The target is a DUF971 domain-containing protein from an Acidobacteriota bacterium.

Target sequence: MTESYDRQAPETLALTGDNHVLQINWDDAHVSRHRLDALRAECPCAHCQGHSPEQSLNLTPAQFAGIQLTDMAVVGRYAYNLVFSDGHNTGIYTLKILYELPNSA

Starting nanobody, numbered sequentially along the chain like the target: EVQLVESGGGLVQAGGSLGLSCSASGLAFSIHTMGWYRQAPGKQREFVARITSGGSTDYADTVKGRFTISRDNAKNTVYLQMNSLKPEDTAVYYCSSGIGDRISYWGQGTLVTVSS

The predicted pose of the binder on its target:
Amino acid sequence: MTESYDRQAPETLALTGDNHVLQINWDDAHVSRHRLDALRAECPCAHCQGHSPEQSLNLTPAQFAGIQLTDMAVVGRYAYNLVFSDGHNTGIYTLKILYELPNSA
Amino acid sequence: EVQLVESGGGLVQAGGSLGLSCSASGLAFSIHTMGWYRQAPGKQREFVARITSGGSTDYADTVKGRFTISRDNAKNTVYLQMNSLKPEDTAVYYCSSGIGDRISYWGQGTLVTVSS
């Protein structure tokens, strides 16, 4: 069940599941658990989302098996840039995206 | 923009103590491994200490028992307490940051001079 984002903030961040899961404990007690392969497949950047629905790349977590997070930097006040072990570094994941994305772990 | 800013360097007599700190900004600090490296004139940068996101620590043999690394995730700060300082500890001390085994960021360094 997906809850709506409304200014919740992360209280803690952790890499769990032998460093394959990003866990976020939010200040409203919501817990996000995102496999890194799923996050990579859901990357919001223009390239990964295609330029239109007809040009979708149809990325799946299976294409990114074993992917690791190599960096996670703050962007503005409400987002992170996630950098992955395949060198992909263009995804800006807003707090809204991270909060509302269904748990994959 | 990611920044690592070291402070606390200076001149200290042999046998003395000095505390370094490194303030981090622009990172998801709590999931990063933080470290200290040092470089003496004419030498290569060498590992001093590191502390993982989970709090596990590791030290170079040359500093074990004298140096203590710690972190405060609420302040986005990592510390290096240096005791029983020796002239051979003289170096520029650099803060480092990365996830897992990587180092993605370095500070500009702070000079520690230990006089005999």

All structures and effects on binding described here are computed predictions, and none of these binders has been made or measured.

What does S104N do in the binder's CDR3 loop, where Ser104 only grazes the target's Thr70? Predicted affinity rises, and this candidate becomes the best design so far. Asn104 forms a hydrogen bond to the backbone of Thr70 and rests against the target's Asp71. Its amide reaches farther than the serine hydroxyl, which probably lets it find a polar partner that was out of range.

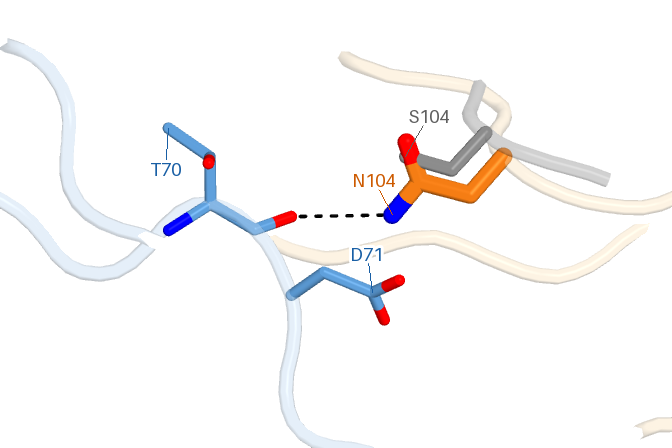
S104N beside the target's Thr70 and Asp71, with the old side chain in gray, the new one in orange and target residues in blue. In every panel, a dashed line is a polar contact in that particular model; the text counts only contacts that most of the models share.

How does I99L fare, given that the binder's Ile99, also in CDR3, lies against the target's Leu69, Thr70 and Asp71? The candidate scores below the best design so far, so isoleucine stays. Leu99 touches the same residues, and the contacts do not explain the difference. Isoleucine branches closer to the backbone than leucine, which may suit the shape of this spot.

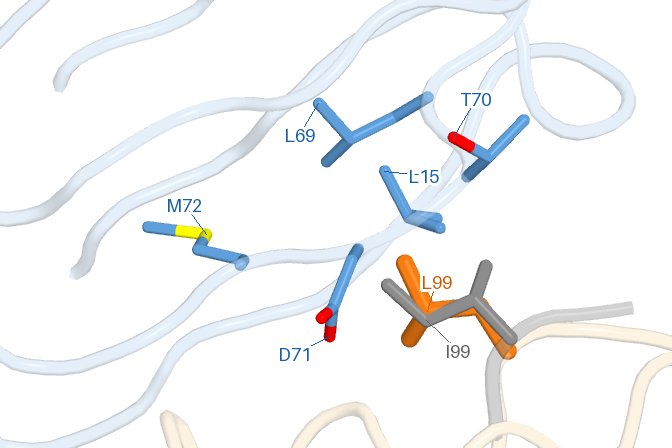
I99L with the target's Leu15, Leu69, Thr70, Asp71 and Met72.

In the binder's CDR1 loop, Ser30 hydrogen-bonds to the backbone of the target's Leu13, so what follows from S30T? Predicted affinity is about the same, and the replacement is not kept. Thr30 retains the bond, as a hydroxyl readily can, and its extra methyl group seems to add little. Elsewhere, the binder's His32 trades its bond to the target's Asp71 for one to the Met72 backbone, while the binder's Asn104 gains a bond to Asp71.

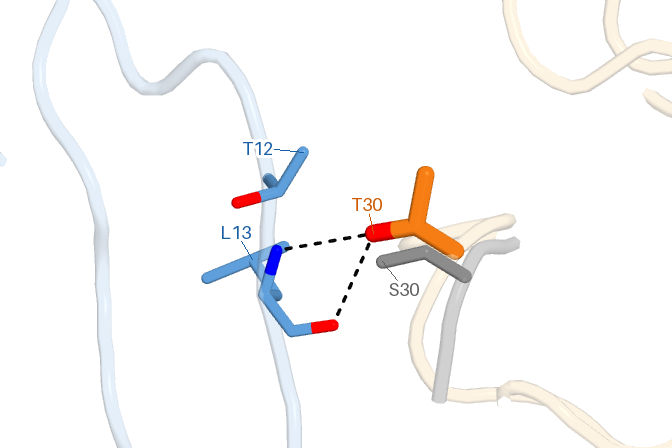
S30T near the target's Thr12 and Leu13.

What about H32Y, which replaces a CDR1 histidine that hydrogen-bonds to the target's Asp71? By the model, this candidate is more likely to bind, and H32Y joins S104N in the best design so far. Tyr32 keeps a bond to Asp71 and adds one to the backbone of the target's Met72. A tyrosine hydroxyl can both donate and accept hydrogen bonds, and the longer side chain probably puts it within reach of both partners.

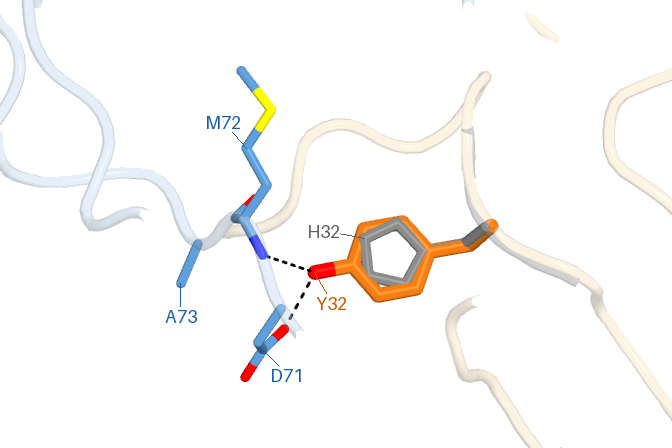
H32Y with the target's Asp71, Met72 and Ala73.

With Tyr32 in place, how does I99L turn out, when the binder's Ile99 still rests on the target's Leu69, Thr70 and Asp71? Predicted affinity falls, and Ile99 is retained. Once more, leucine has the same neighbors as isoleucine. The repeat suggests a real preference in the model for isoleucine's shape, though the contacts give no reason for it.

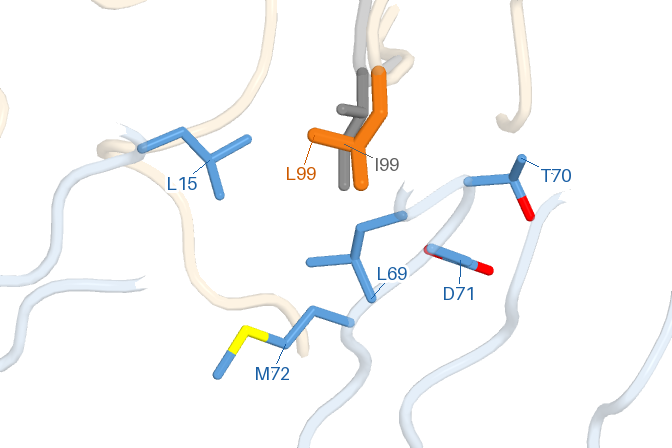
I99L among the target's Leu15, Leu69, Thr70, Asp71 and Met72.

The binder's Ala28, in CDR1, pairs backbone to backbone with the target's Met72 and nestles against Met72 and Tyr80, so what is the effect of A28S? The candidate scores far below the best design so far and is dropped. Ser28 keeps the backbone pairing and the contact with Met72, and even adds a hydrogen bond to that residue's backbone, but it loses Tyr80. The likely cost is placing a hydroxyl, which must shed its water, in a snug nonpolar spot. An added hydrogen bond need not be a net gain.

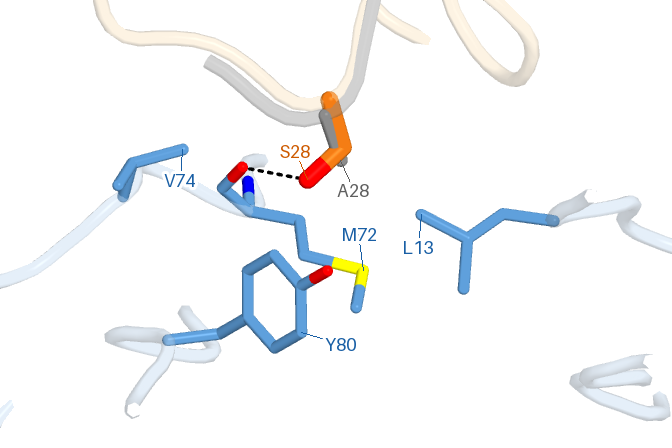
A28S with the target's Leu13, Met72, Val74 and Tyr80.

What happens with L27K, at a CDR1 leucine that only brushes the target's Met72, Ala73 and Val74? The model finds this candidate much less likely to bind, and Leu27 stays. No reliable placement on the target emerges, so there are no new contacts to interpret. Leu27 lies between the binder's Gly26 and Ala28, both of which bond to the target's backbone. It may hold that stretch in shape in a way that a charged, flexible lysine cannot.

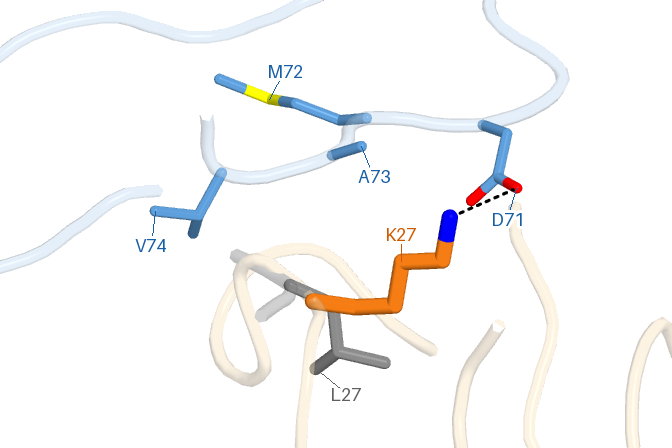
L27K and the target's Asp71, Met72, Ala73 and Val74.

How does the model respond to I31L, where the binder's Ile31 in CDR1 sits against the target's Leu13, Ala14 and Met72? Predicted affinity falls, so the replacement is set aside. Leu31 keeps those contacts and also reaches the target's Leu22. Both side chains are hydrophobic and equal in size, which points to shape as the likely cause, although the contacts alone do not show a poorer fit.

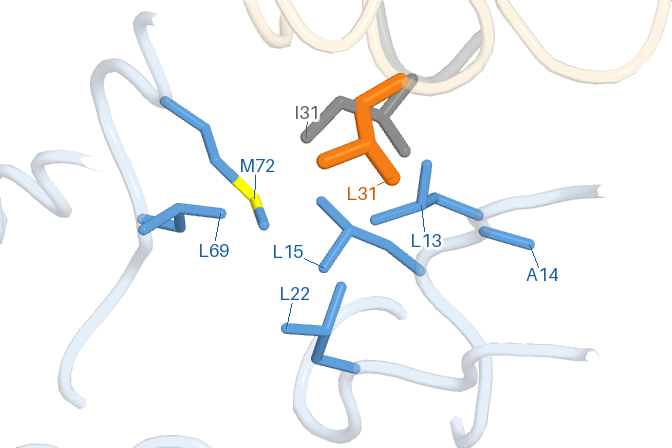
I31L with the target's Leu13, Ala14, Leu15, Leu22, Leu69 and Met72.

The binder's Arg102, in CDR3, leans on the target's Thr70, so what comes of R102L? There is a large fall in predicted affinity, and arginine is kept. Leu102 has no consistent contact with the target, and the binder shifts to a different position. Arginine's reach or charge may help set the orientation of the loop, but with the whole binder moving, the loss cannot be pinned on the Thr70 contact alone.

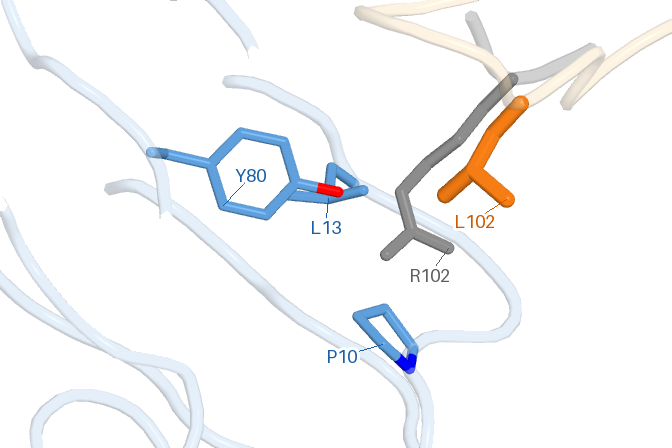
R102L with the old binder laid onto the new pose, showing the target's Pro10, Leu13 and Tyr80.

What does S30V do to the binder, whose Ser30 hydrogen-bonds to the backbone of the target's Leu13? This candidate scores below the best design so far and is not carried forward. Val30 touches Leu13 but has no polar group in its side chain to make the bond. Threonine, of nearly the same shape, kept the bond and left the prediction about level, so the missing hydroxyl is the probable cause.

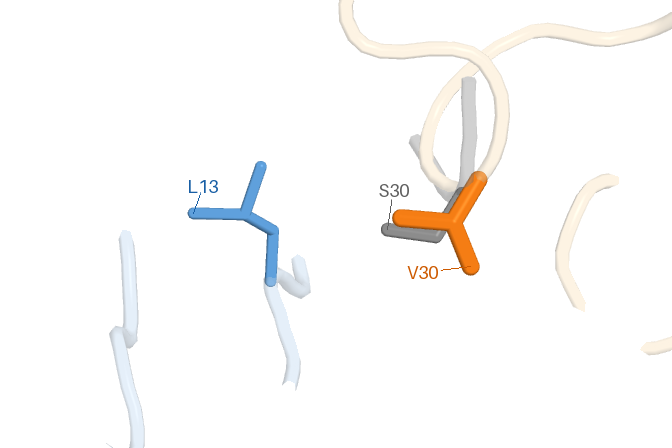
S30V next to the target's Leu13.

How does N104Y compare, when the binder's Asn104 here hydrogen-bonds to the target's Thr70 backbone and to Asp71? It is far less likely to bind, by the model, and Asn104 remains. Tyr104 lies against Thr70 without either bond, and the binder's Arg102 loses its own contact with Thr70. The bulky ring may be crowding the arginine out of its place.

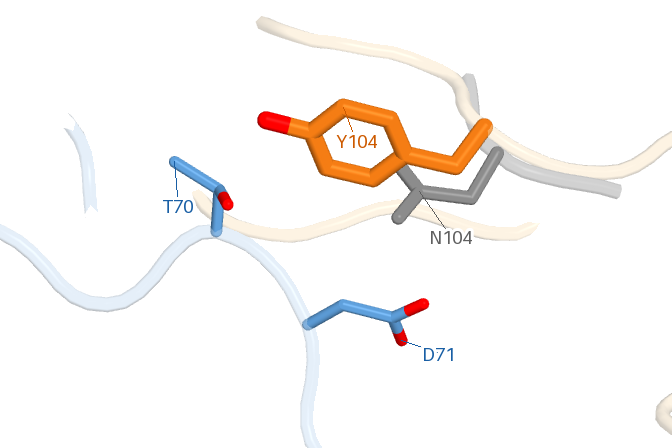
N104Y with the target's Thr70 and Asp71.

The binder's Tyr32 bonds to the target's Asp71 and to the backbone of Met72, so where does Y32N lead? Predicted affinity drops, and tyrosine is retained. Asn32 makes no lasting contact with the target. The binder's Asn104 comes to rest against Asp71, but its Ala28 loses touch with the target's Tyr80. Asparagine can form hydrogen bonds, yet it is probably too short to reach these partners.

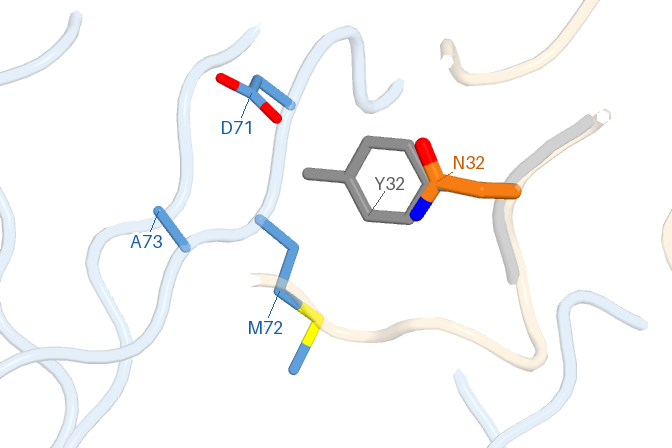
Y32N near the target's Asp71, Met72 and Ala73.

What is the result of G26F, at a CDR1 glycine whose backbone hydrogen-bonds to that of the target's Val74? The candidate scores below the best design so far, which keeps Gly26. Phe26 preserves the backbone bond, but its ring finds no contact on the target. Glycine can take backbone angles that strain other residues, and the loop may rely on that freedom.

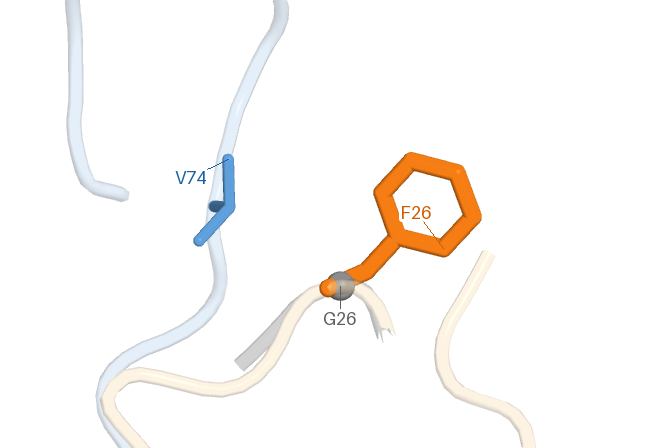
G26F beside the target's Val74.

And Y32V, which replaces the binder's tyrosine bonded to the target's Asp71 and Met72 backbone? The model rates it less likely to bind, so Tyr32 stays. Like asparagine, Val32 fails to hold any contact with the target, and the binder's Ala28 again loses the target's Tyr80. Since a short polar residue and a short nonpolar one behave alike, reach seems to matter. The tyrosine may also help seat the rest of CDR1.

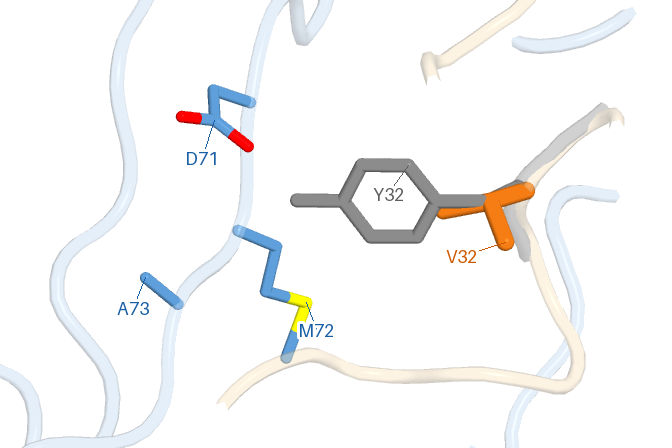
Y32V with the target's Asp71, Met72 and Ala73.

What does S30Y bring in place of the binder's Ser30, with its hydrogen bond to the target's Leu13 backbone? Predicted affinity goes down, and the candidate is discarded. Tyr30 lies along the target's Thr12 and Leu13, but the bond is gone. Its hydroxyl probably sits too far out to stand in for serine's. As with valine, surface contact does not appear to make up for the lost bond.

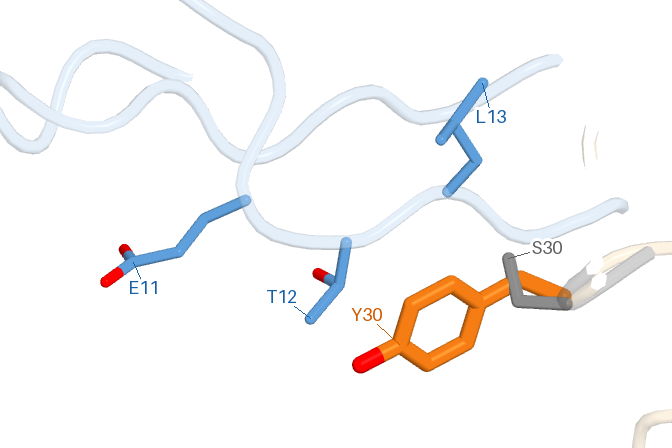
S30Y with the target's Glu11, Thr12 and Leu13.

How does G26A fare, adding just a methyl group to the binder's glycine that pairs with the backbone of the target's Val74? It scores below the best design so far and is not adopted. Ala26 keeps the backbone bond, so the contacts again leave the result unexplained. With both a small and a large side chain disfavored, glycine's backbone freedom is a likelier reason than bulk alone.

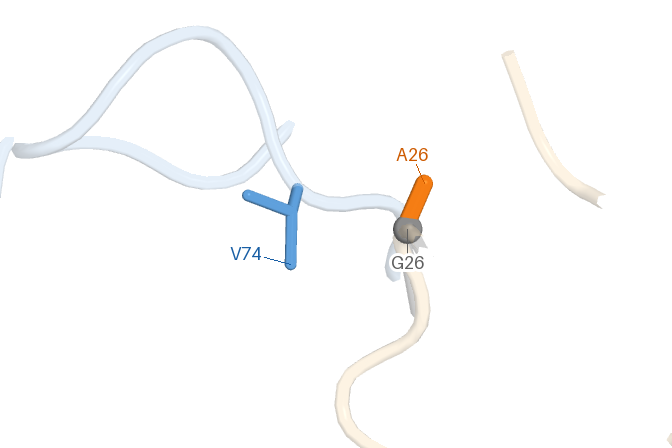
G26A next to the target's Val74.

What happens when S30D puts an acidic side chain in place of the binder's Ser30, which bonds to the target's Leu13 backbone? Predicted affinity rises, and S30D is carried forward with H32Y and S104N in the best design so far. Asp30 keeps the hydrogen bond and also sits against Leu13. A carboxylate is a strong acceptor for a backbone NH, so aspartate plausibly offers both a firmer bond and a closer fit. This agrees with the other replacements here, since only those that lost the bond scored lower.

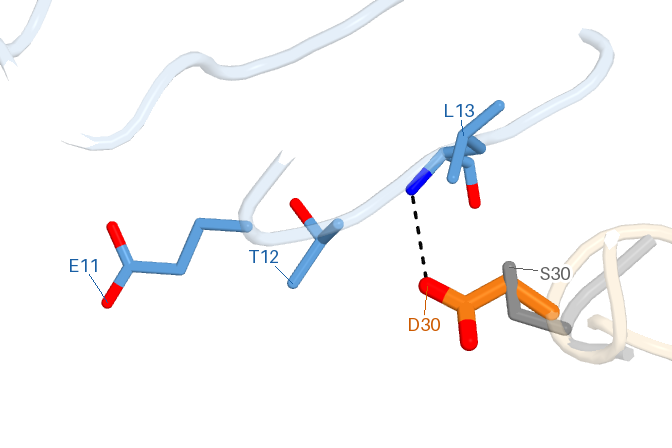
S30D with the target's Glu11, Thr12 and Leu13.

The binder's Ile99 lies against the target's Leu69, Thr70 and Asp71, so what does the model make of I99W? The candidate is much less likely to bind, by the model, and isoleucine stays. Trp99 keeps those neighbors, extends to the target's Leu15 and Met72, and hydrogen-bonds to the Leu69 backbone. These wider contacts do not explain the loss, though fitting so large a ring may strain the loop. Taken with leucine, the result suggests that this site is particular about shape.

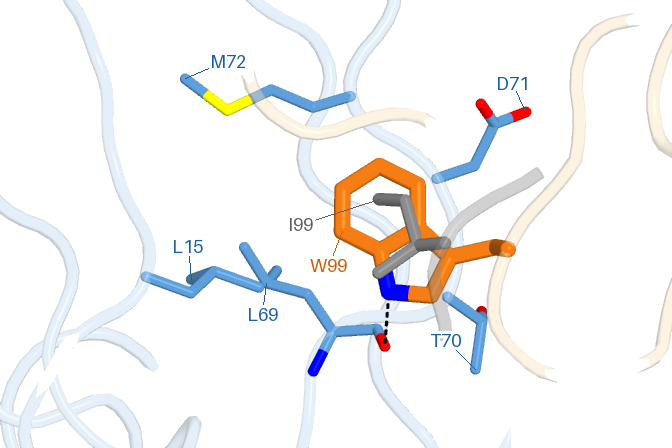
I99W with the target's Leu15, Leu69, Thr70, Asp71 and Met72.

Now that Asp30 is present, how does N104Y turn out, with the binder's Asn104 bonded to the backbone of the target's Thr70? Predicted affinity falls steeply, and Asn104 is kept. This time Tyr104 hydrogen-bonds to both the backbone and the side chain of Thr70 while lying against it, yet the binder's Arg102 again loses its contact with Thr70. Tyrosine scores far lower with or without hydrogen bonds, so displacement of the arginine is the more consistent explanation.

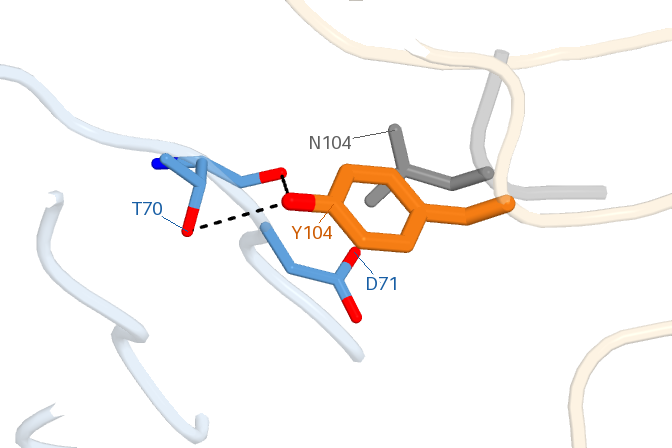
N104Y beside the target's Thr70 and Asp71.

The best design overall carries S30D/H32Y/S104N. It scores far above the starting nanobody, and its interface is predicted with confidence.

Final sequence: EVQLVESGGGLVQAGGSLGLSCSASGLAFDIYTMGWYRQAPGKQREFVARITSGGSTDYADTVKGRFTISRDNAKNTVYLQMNSLKPEDTAVYYCSSGIGDRINYWGQGTLVTVSS

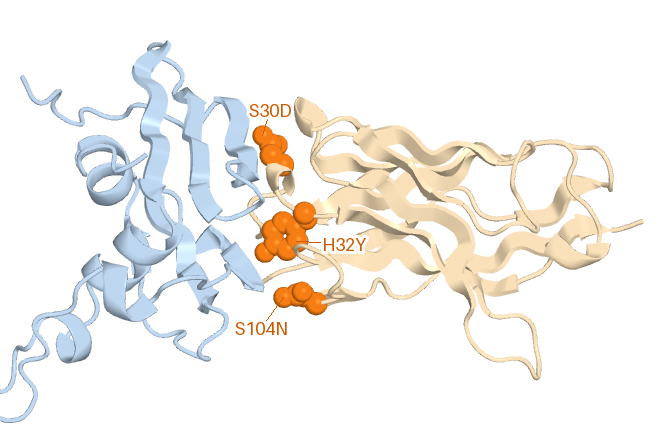
The whole final complex, with the target in pale blue, the binder in pale orange and the side chains that differ from the start as orange spheres.

For this target, the predictions favor a binder that follows the strand from Thr70 to Val74, along with the adjacent loop residue Leu69, and also meets the strand at Leu13 to Leu15. In the binder's CDR1, Gly26 and Ala28 pair with the backbones of the target's Val74 and Met72. The model prefers glycine at 26, the small nonpolar alanine at 28, and leucine over lysine between them. Binder position 30 calls for a short polar side chain that can bond to the target's Leu13 backbone, with aspartate the best of those tried. Ile31 covers the target's Leu13, Ala14, Leu15 and Met72, while Tyr32 has the reach to bond to both Asp71 and the Met72 backbone.

In the binder's CDR3, the predictions favor Ile99 against the target's Leu69, Thr70 and Asp71, Arg102 against Thr70, and the compact amide of Asn104 bonded to the Thr70 backbone. The binder's Tyr105 also bonds to and rests on Asp71, though it was never varied.

The largest predicted losses come from serine at binder position 28, lysine at 27, leucine at 102, and bulky rings at 99 or 104. The model also disfavors swapping either interface isoleucine for leucine, shortening the side chain at 32, and giving up the hydrogen bond at 30. Extra contact alone is a poor guide here, and the favored replacements add or keep a hydrogen bond to the target's backbone without displacing a neighbor.